Picture a phenylalanine on the outside of a helix, its greasy ring facing water. A binder can cover that ring, but charged residues lie close by, so grease alone won't do. This is the puzzle posed by our target, a DUF3310 domain-containing protein. Everything here, structures and binding outcomes alike, is computed; nothing has been measured.

The target's sequence: MSVDLVNNPPHYSAFGFESLELLEKVFNLMPEKNMIFYIGNALKYSIRSKFKGNEIQDLKKIEFYIKRCSKLISEDFKIFESKEIMCYLTKISEKDFKLFLLINDIIHFALNPSQRNYNAVENHIKKYIRERI

The starting binder, a 94-residue minibinder: MEENVRIHDLNKKAGLRILEIEDYRVVLKLKREDGKIKFAASVENLDSDDDLYDFDFVADDPGKVLSKLPKDVEKVAKEIIKDFTDLFEELAKE

Computed backbone of the complex, before any changes:
């Protein structure tokens, strides 16, 4: 039914919602609109359940898109509060806590694209790649 | 210290809370299993490129994760997590 930002089939995620629903809510709140393509792809690959087990390629794709944001970092600070996003994050956390942690860091960065939040995402991705090698 | 503490309840009934204490982000997930509370937690230093620790659903408490915090931050985190655990159990009675 719904179509996401990448040429994937219109399937529900393993978490009981269409990934595009979450992405649209995040995009509406992002202060840096020029990051939308990169954040959208990072979230899309994160939300796919191929991550579990030996999904190093998906982690590297997420890292690629996050690194494209490095030159777009800003000093704006915004406290993240969206009940709709919280609901989606809760659904993810109930099925995969470690994946939720990564997605949460990506969303924190998307909504407040500071150097601190960028570093948190990068460190998260690097750690998860190391754990799966 | 107290001025640098933020609590974000993602979902109280689902046992999901984020704490930001100084430079640290602590994420906590509680669940009930066999009448006991189990914990999953992570600790992340937002100003360091080396400090991310996580634990998945240990049976007794998040003490192993909290020990990664400086002692004064750990004390504050323990108090907040205890209060959240009590709230989580109270919500189960509804």
């Amino acid at each position: 039914m719904s179509v996401d930002l990448v040429n994937n089939p219109p399937h529900y995620s393993a978490f009981g919602f269409e990934s595009l629903e979450l992405l649209e809510k995040v995009f509406n709140l992002m202060p840096e609109k020029n990051m939308i393509f990169y954040i959208g792809n990072a979230l899309k690959y994160s939300i796919r359940s191929k991550f579990k087990g030996n999904e190093i390629q998906d982690l590297k794709k997420i890292e690629f898109y996050i690194k494209r944001c490095s030159k777009l970092i800003s000093e704006d600070f915004k406290i993240f509060e969206s009940k709709e996003i919280m609901c989606y994050l809760t659904k993810i956390s109930e099925k995969d806590f470690k994946l939720f942690l990564l997605i949460n860091d990506i969303i924190h960065f998307a909504l407040n694209p500071s150097q601190r939040n960028y570093n948190a995402v990068e460190n998260h991705i690097k750690k998860y790649i190391r754990e799966r090698i | 210290m107290e001025e640098n503490v933020r609590i974000h309840d993602l979902n109280k009934k689902a046992g999901l809370r984020i704490l930001e204490i100084e430079d640290y982000r602590v994420v906590l997930k509680l669940k009930r299993e066999d009448g006991k509370i189990k914990f999953a937690a992570s600790v992340e230093n937002l100003d360091s490129d080396d400090d991310l620790y996580d634990f998945d659903f240990v049976a007794d408490d998040p003490g192993k994760v909290l020990s990664k915090l400086p002692k004064d931050v750990e004390k504050v985190a323990k108090e907040i997590i205890k209060d959240f655990t009590d709230l989580f159990e109270e919500l189960a009675k509804e």

The ring belongs to the target's Phe97, with Phe100 and Leu101 beside it. Around them sit acidic Glu94 and Asp105 and basic Lys98, Arg116 and Lys127. The binder lays a sheet of strands over this patch. Its Val27 and Ala40 cover Phe97, its Arg25 pairs with Asp105, and its Asp23 and Asp47 pair with Arg116. This design is our first baseline, and each round edits the current one.

Suppose the only differences from the baseline are arginine in place of Lys29, a strand residue resting on Phe97, and serine in place of Leu46, a loop residue lying against Arg116. Does binding stay the same? No, it is predicted to fall sharply, and the baseline stays. The model can't place this variant reliably, so no new contacts can be read. Small, polar serine probably can't replace leucine's nonpolar cover, though the round doesn't separate the two edits.

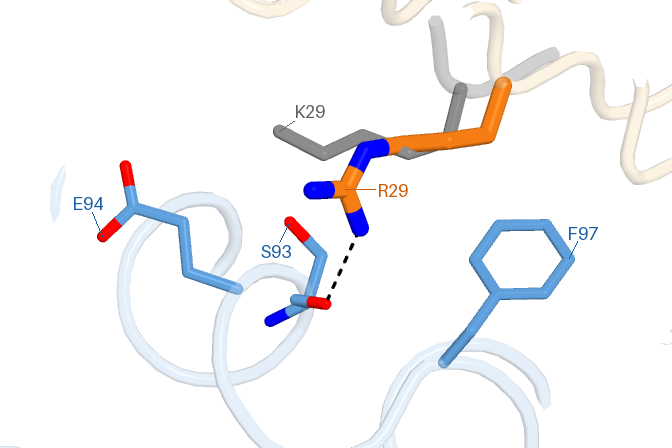
Arginine in place of Lys29, near the target's Ser93, Glu94 and Phe97, with the old side chain gray, the new one orange and the target's residues blue. Here and below, any dashes link polar atoms that lie close in one sampled model; the text follows the consensus of the predictions, so the two can differ.

We need a binder at least as good as the baseline. Try isoleucine in place of His8, which lightly meets Phe80 and Met86 from the first strand, and glutamate in place of Ser48, a loop residue whose backbone hydrogen-bonds to Asn123. Does the pair clear the bar? It matches it, by prediction, and the baseline stays. Ile8 only grazes His108, and Glu48 keeps the backbone bond. Elsewhere contacts are both won and lost, which may be why little changes.

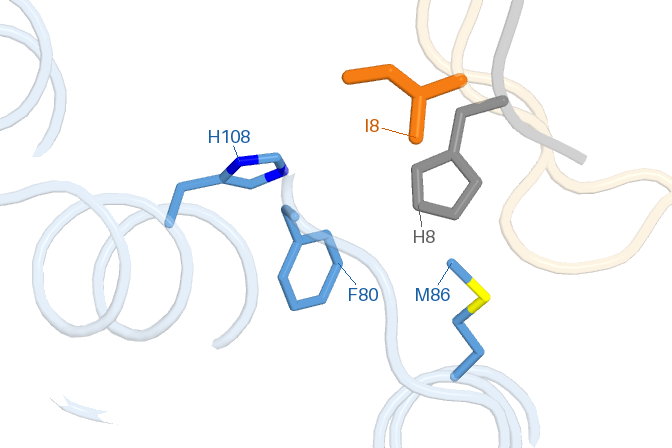
Isoleucine in place of His8, with the target's Phe80, Met86 and His108.

Now take tryptophan in place of Asp23, which pairs with Arg116; tyrosine in place of Glu44, a strand residue near the like-charged Asp105; and aspartate in place of Leu46, which lies on Arg116. Is this variant predicted to bind more strongly? No, far more weakly, so the baseline stays. No dependable placement emerges. Tryptophan has no charge to offer Arg116, a plausible part of the loss.

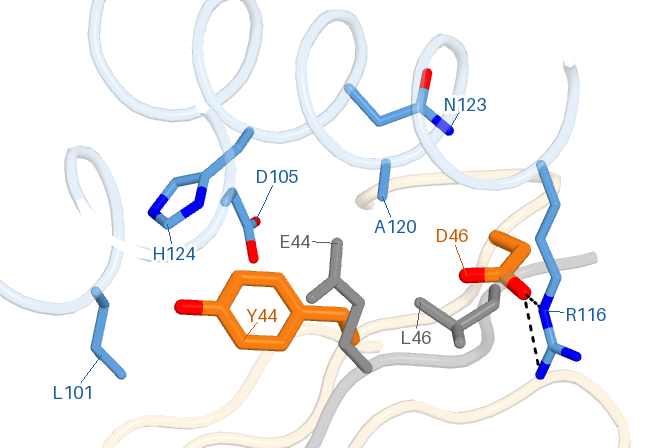
Tyrosine in place of Glu44 and aspartate in place of Leu46, near the target's Leu101, Asp105, Arg116, Ala120, Asn123 and His124.

What's the verdict on alanine in place of Val27, which covers Phe97, Phe100 and Leu101, together with tyrosine in place of Asp56, a loop residue grazing Phe97? Neutral: predicted binding is about unchanged, and the baseline stays. Ala27 still meets the same three residues, only lightly, while Tyr56 finds no lasting partner. Perhaps valine's extra bulk adds little here.

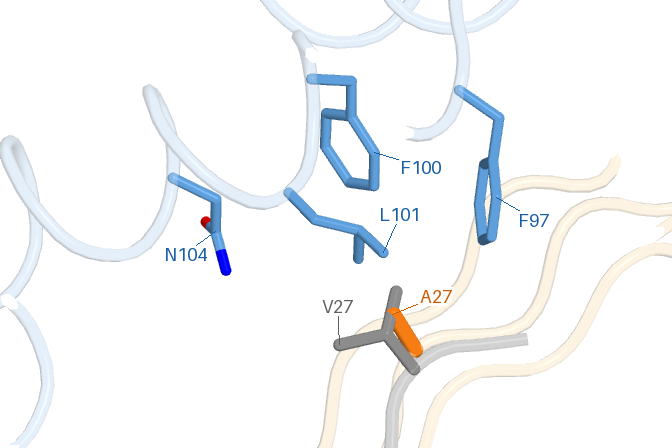
Alanine in place of Val27, with the target's Phe97, Phe100, Leu101 and Asn104.

Three edits arrive together: glycine in place of Ala40, which sits on Phe97; leucine in place of Glu44, near Asp105; and arginine in place of Leu46, against Arg116. Do they make a weaker binder? Yes, much weaker by prediction, and the baseline stays. The modelled placement can't be trusted. One likely problem is Arg46, which would bring a positive charge towards the target's own arginine.

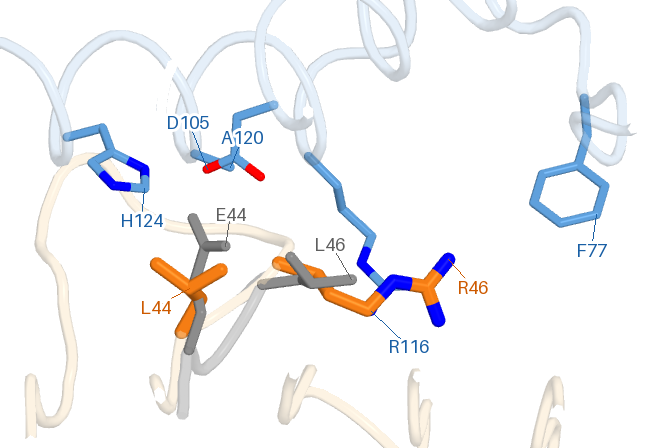
Arginine in place of Leu46 and leucine in place of Glu44, laid onto the earlier design's pose, near the target's Phe77, Asp105, Arg116, Ala120 and His124.

Next comes glutamine in place of Arg25, which pairs with Asp105, lies on His108 and hydrogen-bonds to Asn117. With it come phenylalanine in place of Ser42, which touches Leu101, and serine in place of Asp49, a loop residue grazing Asn123. Is this an upgrade? No, it's a steep predicted downgrade, and the baseline stays. The binder shifts: Phe42 reaches Leu101 and His124, and Ser49 meets Asn123, but Gln25 holds nothing steadily and Asp23 loses Arg116. Uncharged glutamine can't replace arginine's salt bridge, which probably hurts.

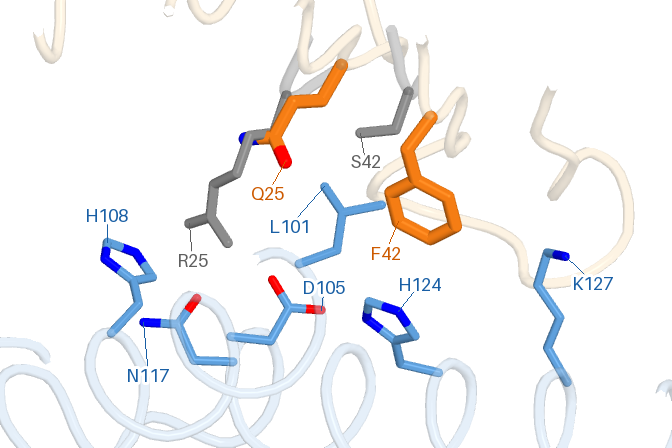
Phenylalanine in place of Ser42 and glutamine in place of Arg25, near the target's Leu101, Asp105, His108, Asn117, His124 and Lys127.

If the baseline gains only phenylalanine in place of Leu16 (on Thr90 and Phe100), methionine in place of Glu20 (grazing His108) and leucine in place of Ala40 (on Phe97), does binding hold? No, it is predicted to decrease, and the baseline stays. Yet Phe16 adds Met86 and Leu89 to its contacts, and Leu40 still covers Phe97. Met20 settles on nothing. The contacts don't explain the drop; crowding by larger side chains is only a possibility.

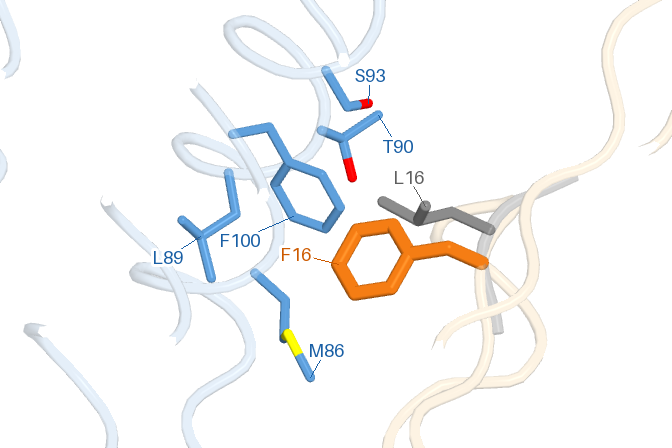
Phenylalanine in place of Leu16, with the target's Met86, Leu89, Thr90, Ser93 and Phe100.

Two earlier edits now meet: isoleucine in place of His8, which grazes Phe80 and Met86, and alanine in place of Val27, which covers Phe97, Phe100 and Leu101. Does the pair at least equal the baseline? Yes, and it surpasses it in the prediction, so it becomes the new baseline. Both new side chains touch the target only lightly, Ile8 at Met86 and His108, Ala27 at Phe97 and Leu101. The contacts don't show where the gain comes from.

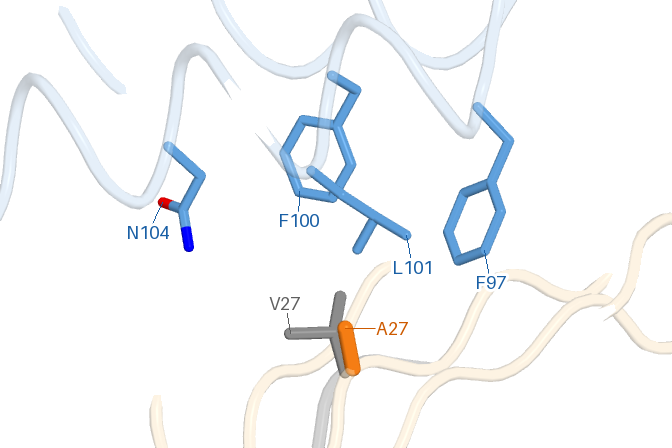
Alanine in place of Val27, beside the target's Phe97, Phe100, Leu101 and Asn104.

From there, try valine in place of Glu20, which grazes His108, and tyrosine in place of Glu44, close to Asp105. Is stronger binding predicted? No, much weaker, and the baseline stays. Val20 finds no lasting partner, Tyr44 only skims Asp105 and Ala120, and Arg25 loses its hydrogen bond to Asn117. Removing a negative charge near Asp105 might have been expected to help, so the size of the loss remains unexplained.

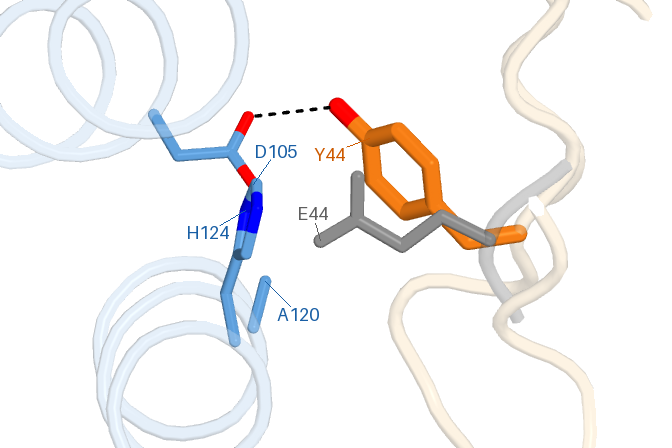
Tyrosine in place of Glu44, with the target's Asp105, Ala120 and His124.

What's the verdict on glycine in place of Glu22, a loop residue grazing Arg116, tyrosine in place of Arg25, the partner of Asp105, His108 and Asn117, and arginine in place of Ala27, which skims Phe97 and Leu101? Unfavourable, with far weaker binding predicted; the baseline stays. The model finds no placement worth reading. Tyrosine lacks the positive charge that pairs with Asp105, a likely contributor.

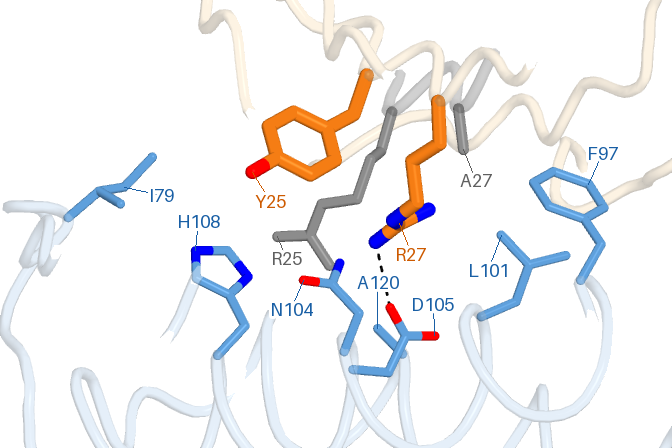
Arginine in place of Ala27 and tyrosine in place of Arg25, near the target's Ile79, Phe97, Leu101, Asn104, Asp105, His108 and Ala120.

Consider glutamine in place of Ala27, lightly touching Phe97 and Leu101, and glutamine in place of Ser48, whose backbone bonds to Asn123. Does this weaken the binder? Yes, greatly, the model predicts, so the baseline stays. On paper the contacts look richer: Gln27 lies on Leu101 and hydrogen-bonds to Asn104 and Asp105, and Gln48 keeps its backbone bond. They don't explain the result, and more contacts needn't mean better binding.

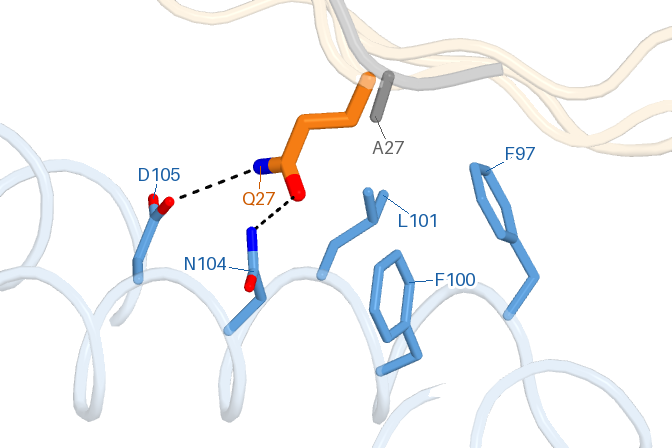
Glutamine in place of Ala27, with the target's Phe97, Phe100, Leu101, Asn104 and Asp105.

Is it an upgrade to put methionine in place of Arg25, with its links to Asp105, His108 and Asn117, and aspartate in place of Glu44, near Asp105? No, a severe predicted downgrade, and the baseline stays. Again no reliable placement appears. Aspartate keeps glutamate's charge, but methionine can't form arginine's salt bridge, a probable cost.

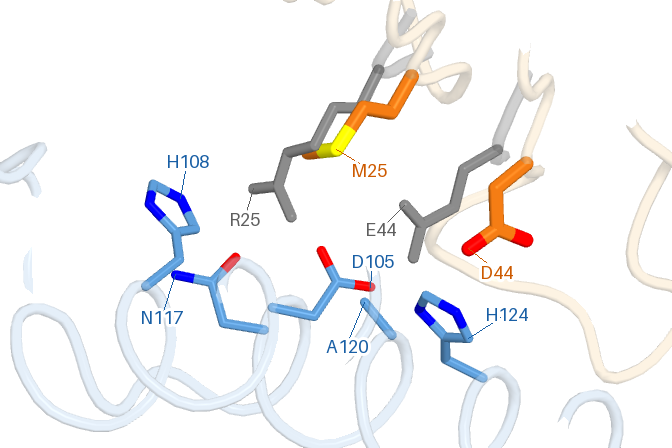
Methionine in place of Arg25 and aspartate in place of Glu44, near the target's Asp105, His108, Asn117, Ala120 and His124.

Would binding be unchanged with valine in place of Ala41 (grazing Phe97), methionine in place of Ser42 (on Leu101) and methionine in place of Phe57 (a loop residue also grazing Phe97)? No, it is expected to drop sharply, and the baseline stays. Met42 spreads to His124 and Met57 sits more firmly on Phe97, while Val41 still just grazes it. But Leu52 leaves His124 and Lys127, and Asp54 loses its salt bridge to Lys127, a plausible cause.

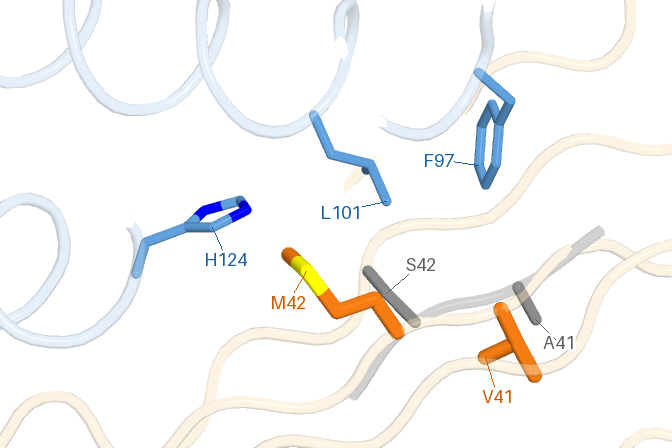
Methionine in place of Ser42 and valine in place of Ala41, with the target's Phe97, Leu101 and His124.

We again want at least the baseline's strength. The edits are arginine in place of Ala14, a loop residue skimming Thr90 and Glu94; tyrosine in place of Glu20, grazing His108; and alanine in place of Val43, which touches nothing on the target. Good enough? Yes, and better than the baseline by prediction, so this is the new baseline. Arg14 lies on Thr90 and pairs with Glu94, Tyr20 covers Phe77 and Ile79, and Ala43 stays clear of the target. Arg25 loses His108 and Asn117, but the new charge pair and aromatic cover may more than compensate.

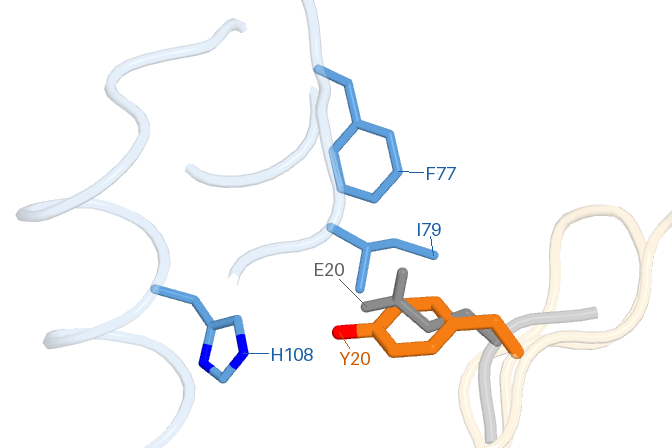
Tyrosine in place of Glu20, with the target's Phe77, Ile79 and His108.

Glycine now replaces Asp51, a loop residue paired with Arg130, and isoleucine replaces Phe55, a strand residue grazing Phe97. Is the variant predicted to bind more strongly? Yes, and it becomes the new baseline. Gly51 gives up the salt bridge, and Ile55 touches Phe97 as lightly as before. Meanwhile Arg25 regains His108 and Asn117, which may help, though neither edit explains that directly.

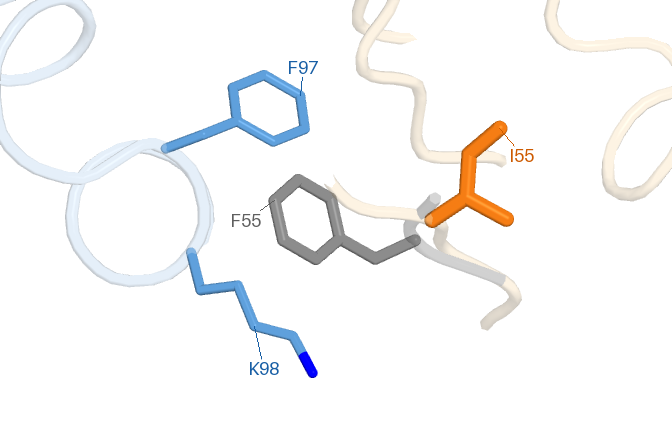
Isoleucine in place of Phe55, with the target's Phe97 and Lys98.

What's the verdict on phenylalanine in place of Arg6, a strand residue lying on Ile79, and leucine in place of Asp47, which pairs with Arg116? Unfavourable: binding is predicted to be far weaker, and the baseline stays. The binder shifts, Phe6 has no lasting partner, and Leu47 offers only a backbone hydrogen bond to Asn123. Leucine can't replace the charge that faced Arg116, a likely part of the loss.

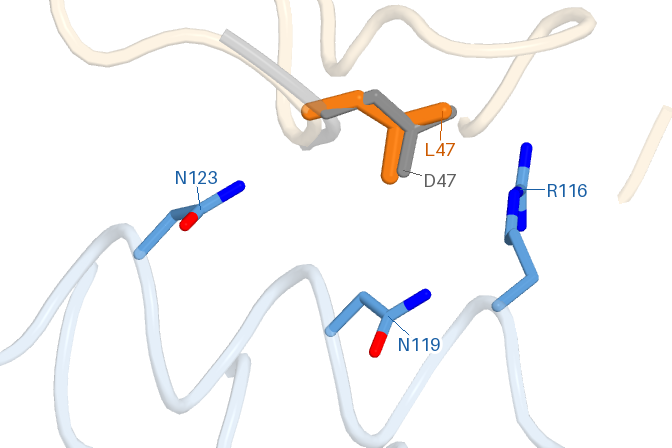
Leucine in place of Asp47, with the old binder laid onto the new pose, near the target's Arg116, Asn119 and Asn123.

That was the last round. The overall best is the baseline that gained Gly51 and Ile55, which also carries Ile8, Arg14, Tyr20, Ala27 and Ala43. It is predicted to bind far better than the start.

The final binder: MEENVRIIDLNKKRGLRILYIEDYRVALKLKREDGKIKFAASAENLDSDDGLYDIDFVADDPGKVLSKLPKDVEKVAKEIIKDFTDLFEELAKE

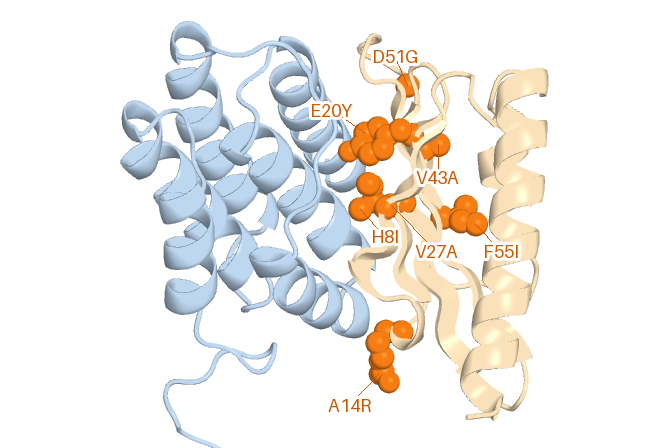
The whole final complex, target pale blue and binder pale orange, with side chains that differ from the start as orange spheres.

So what does this target want? The predictions favor a positive charge at binder position 25, facing Asp105: glutamine, tyrosine and methionine there all came with large losses, though always beside other edits. They favor acids at 23 and 47 for Arg116, and leucine at 46, where serine, aspartate and arginine all fared badly in company. Over Phe97 and Leu101, small side chains serve well: alanine at 27 and 40, serine at 42. Larger or polar replacements there sat in losing sets, as did glycine at 40. At the edge, arginine at 14 suits Glu94 and tyrosine at 20 suits Phe77 and Ile79, though they arrived together. Keep glutamate at 44 too; every replacement came with a large loss, for reasons the contacts leave open. Above all, avoid giving up a salt bridge at the core of the site, and don't judge an edit by its number of contacts.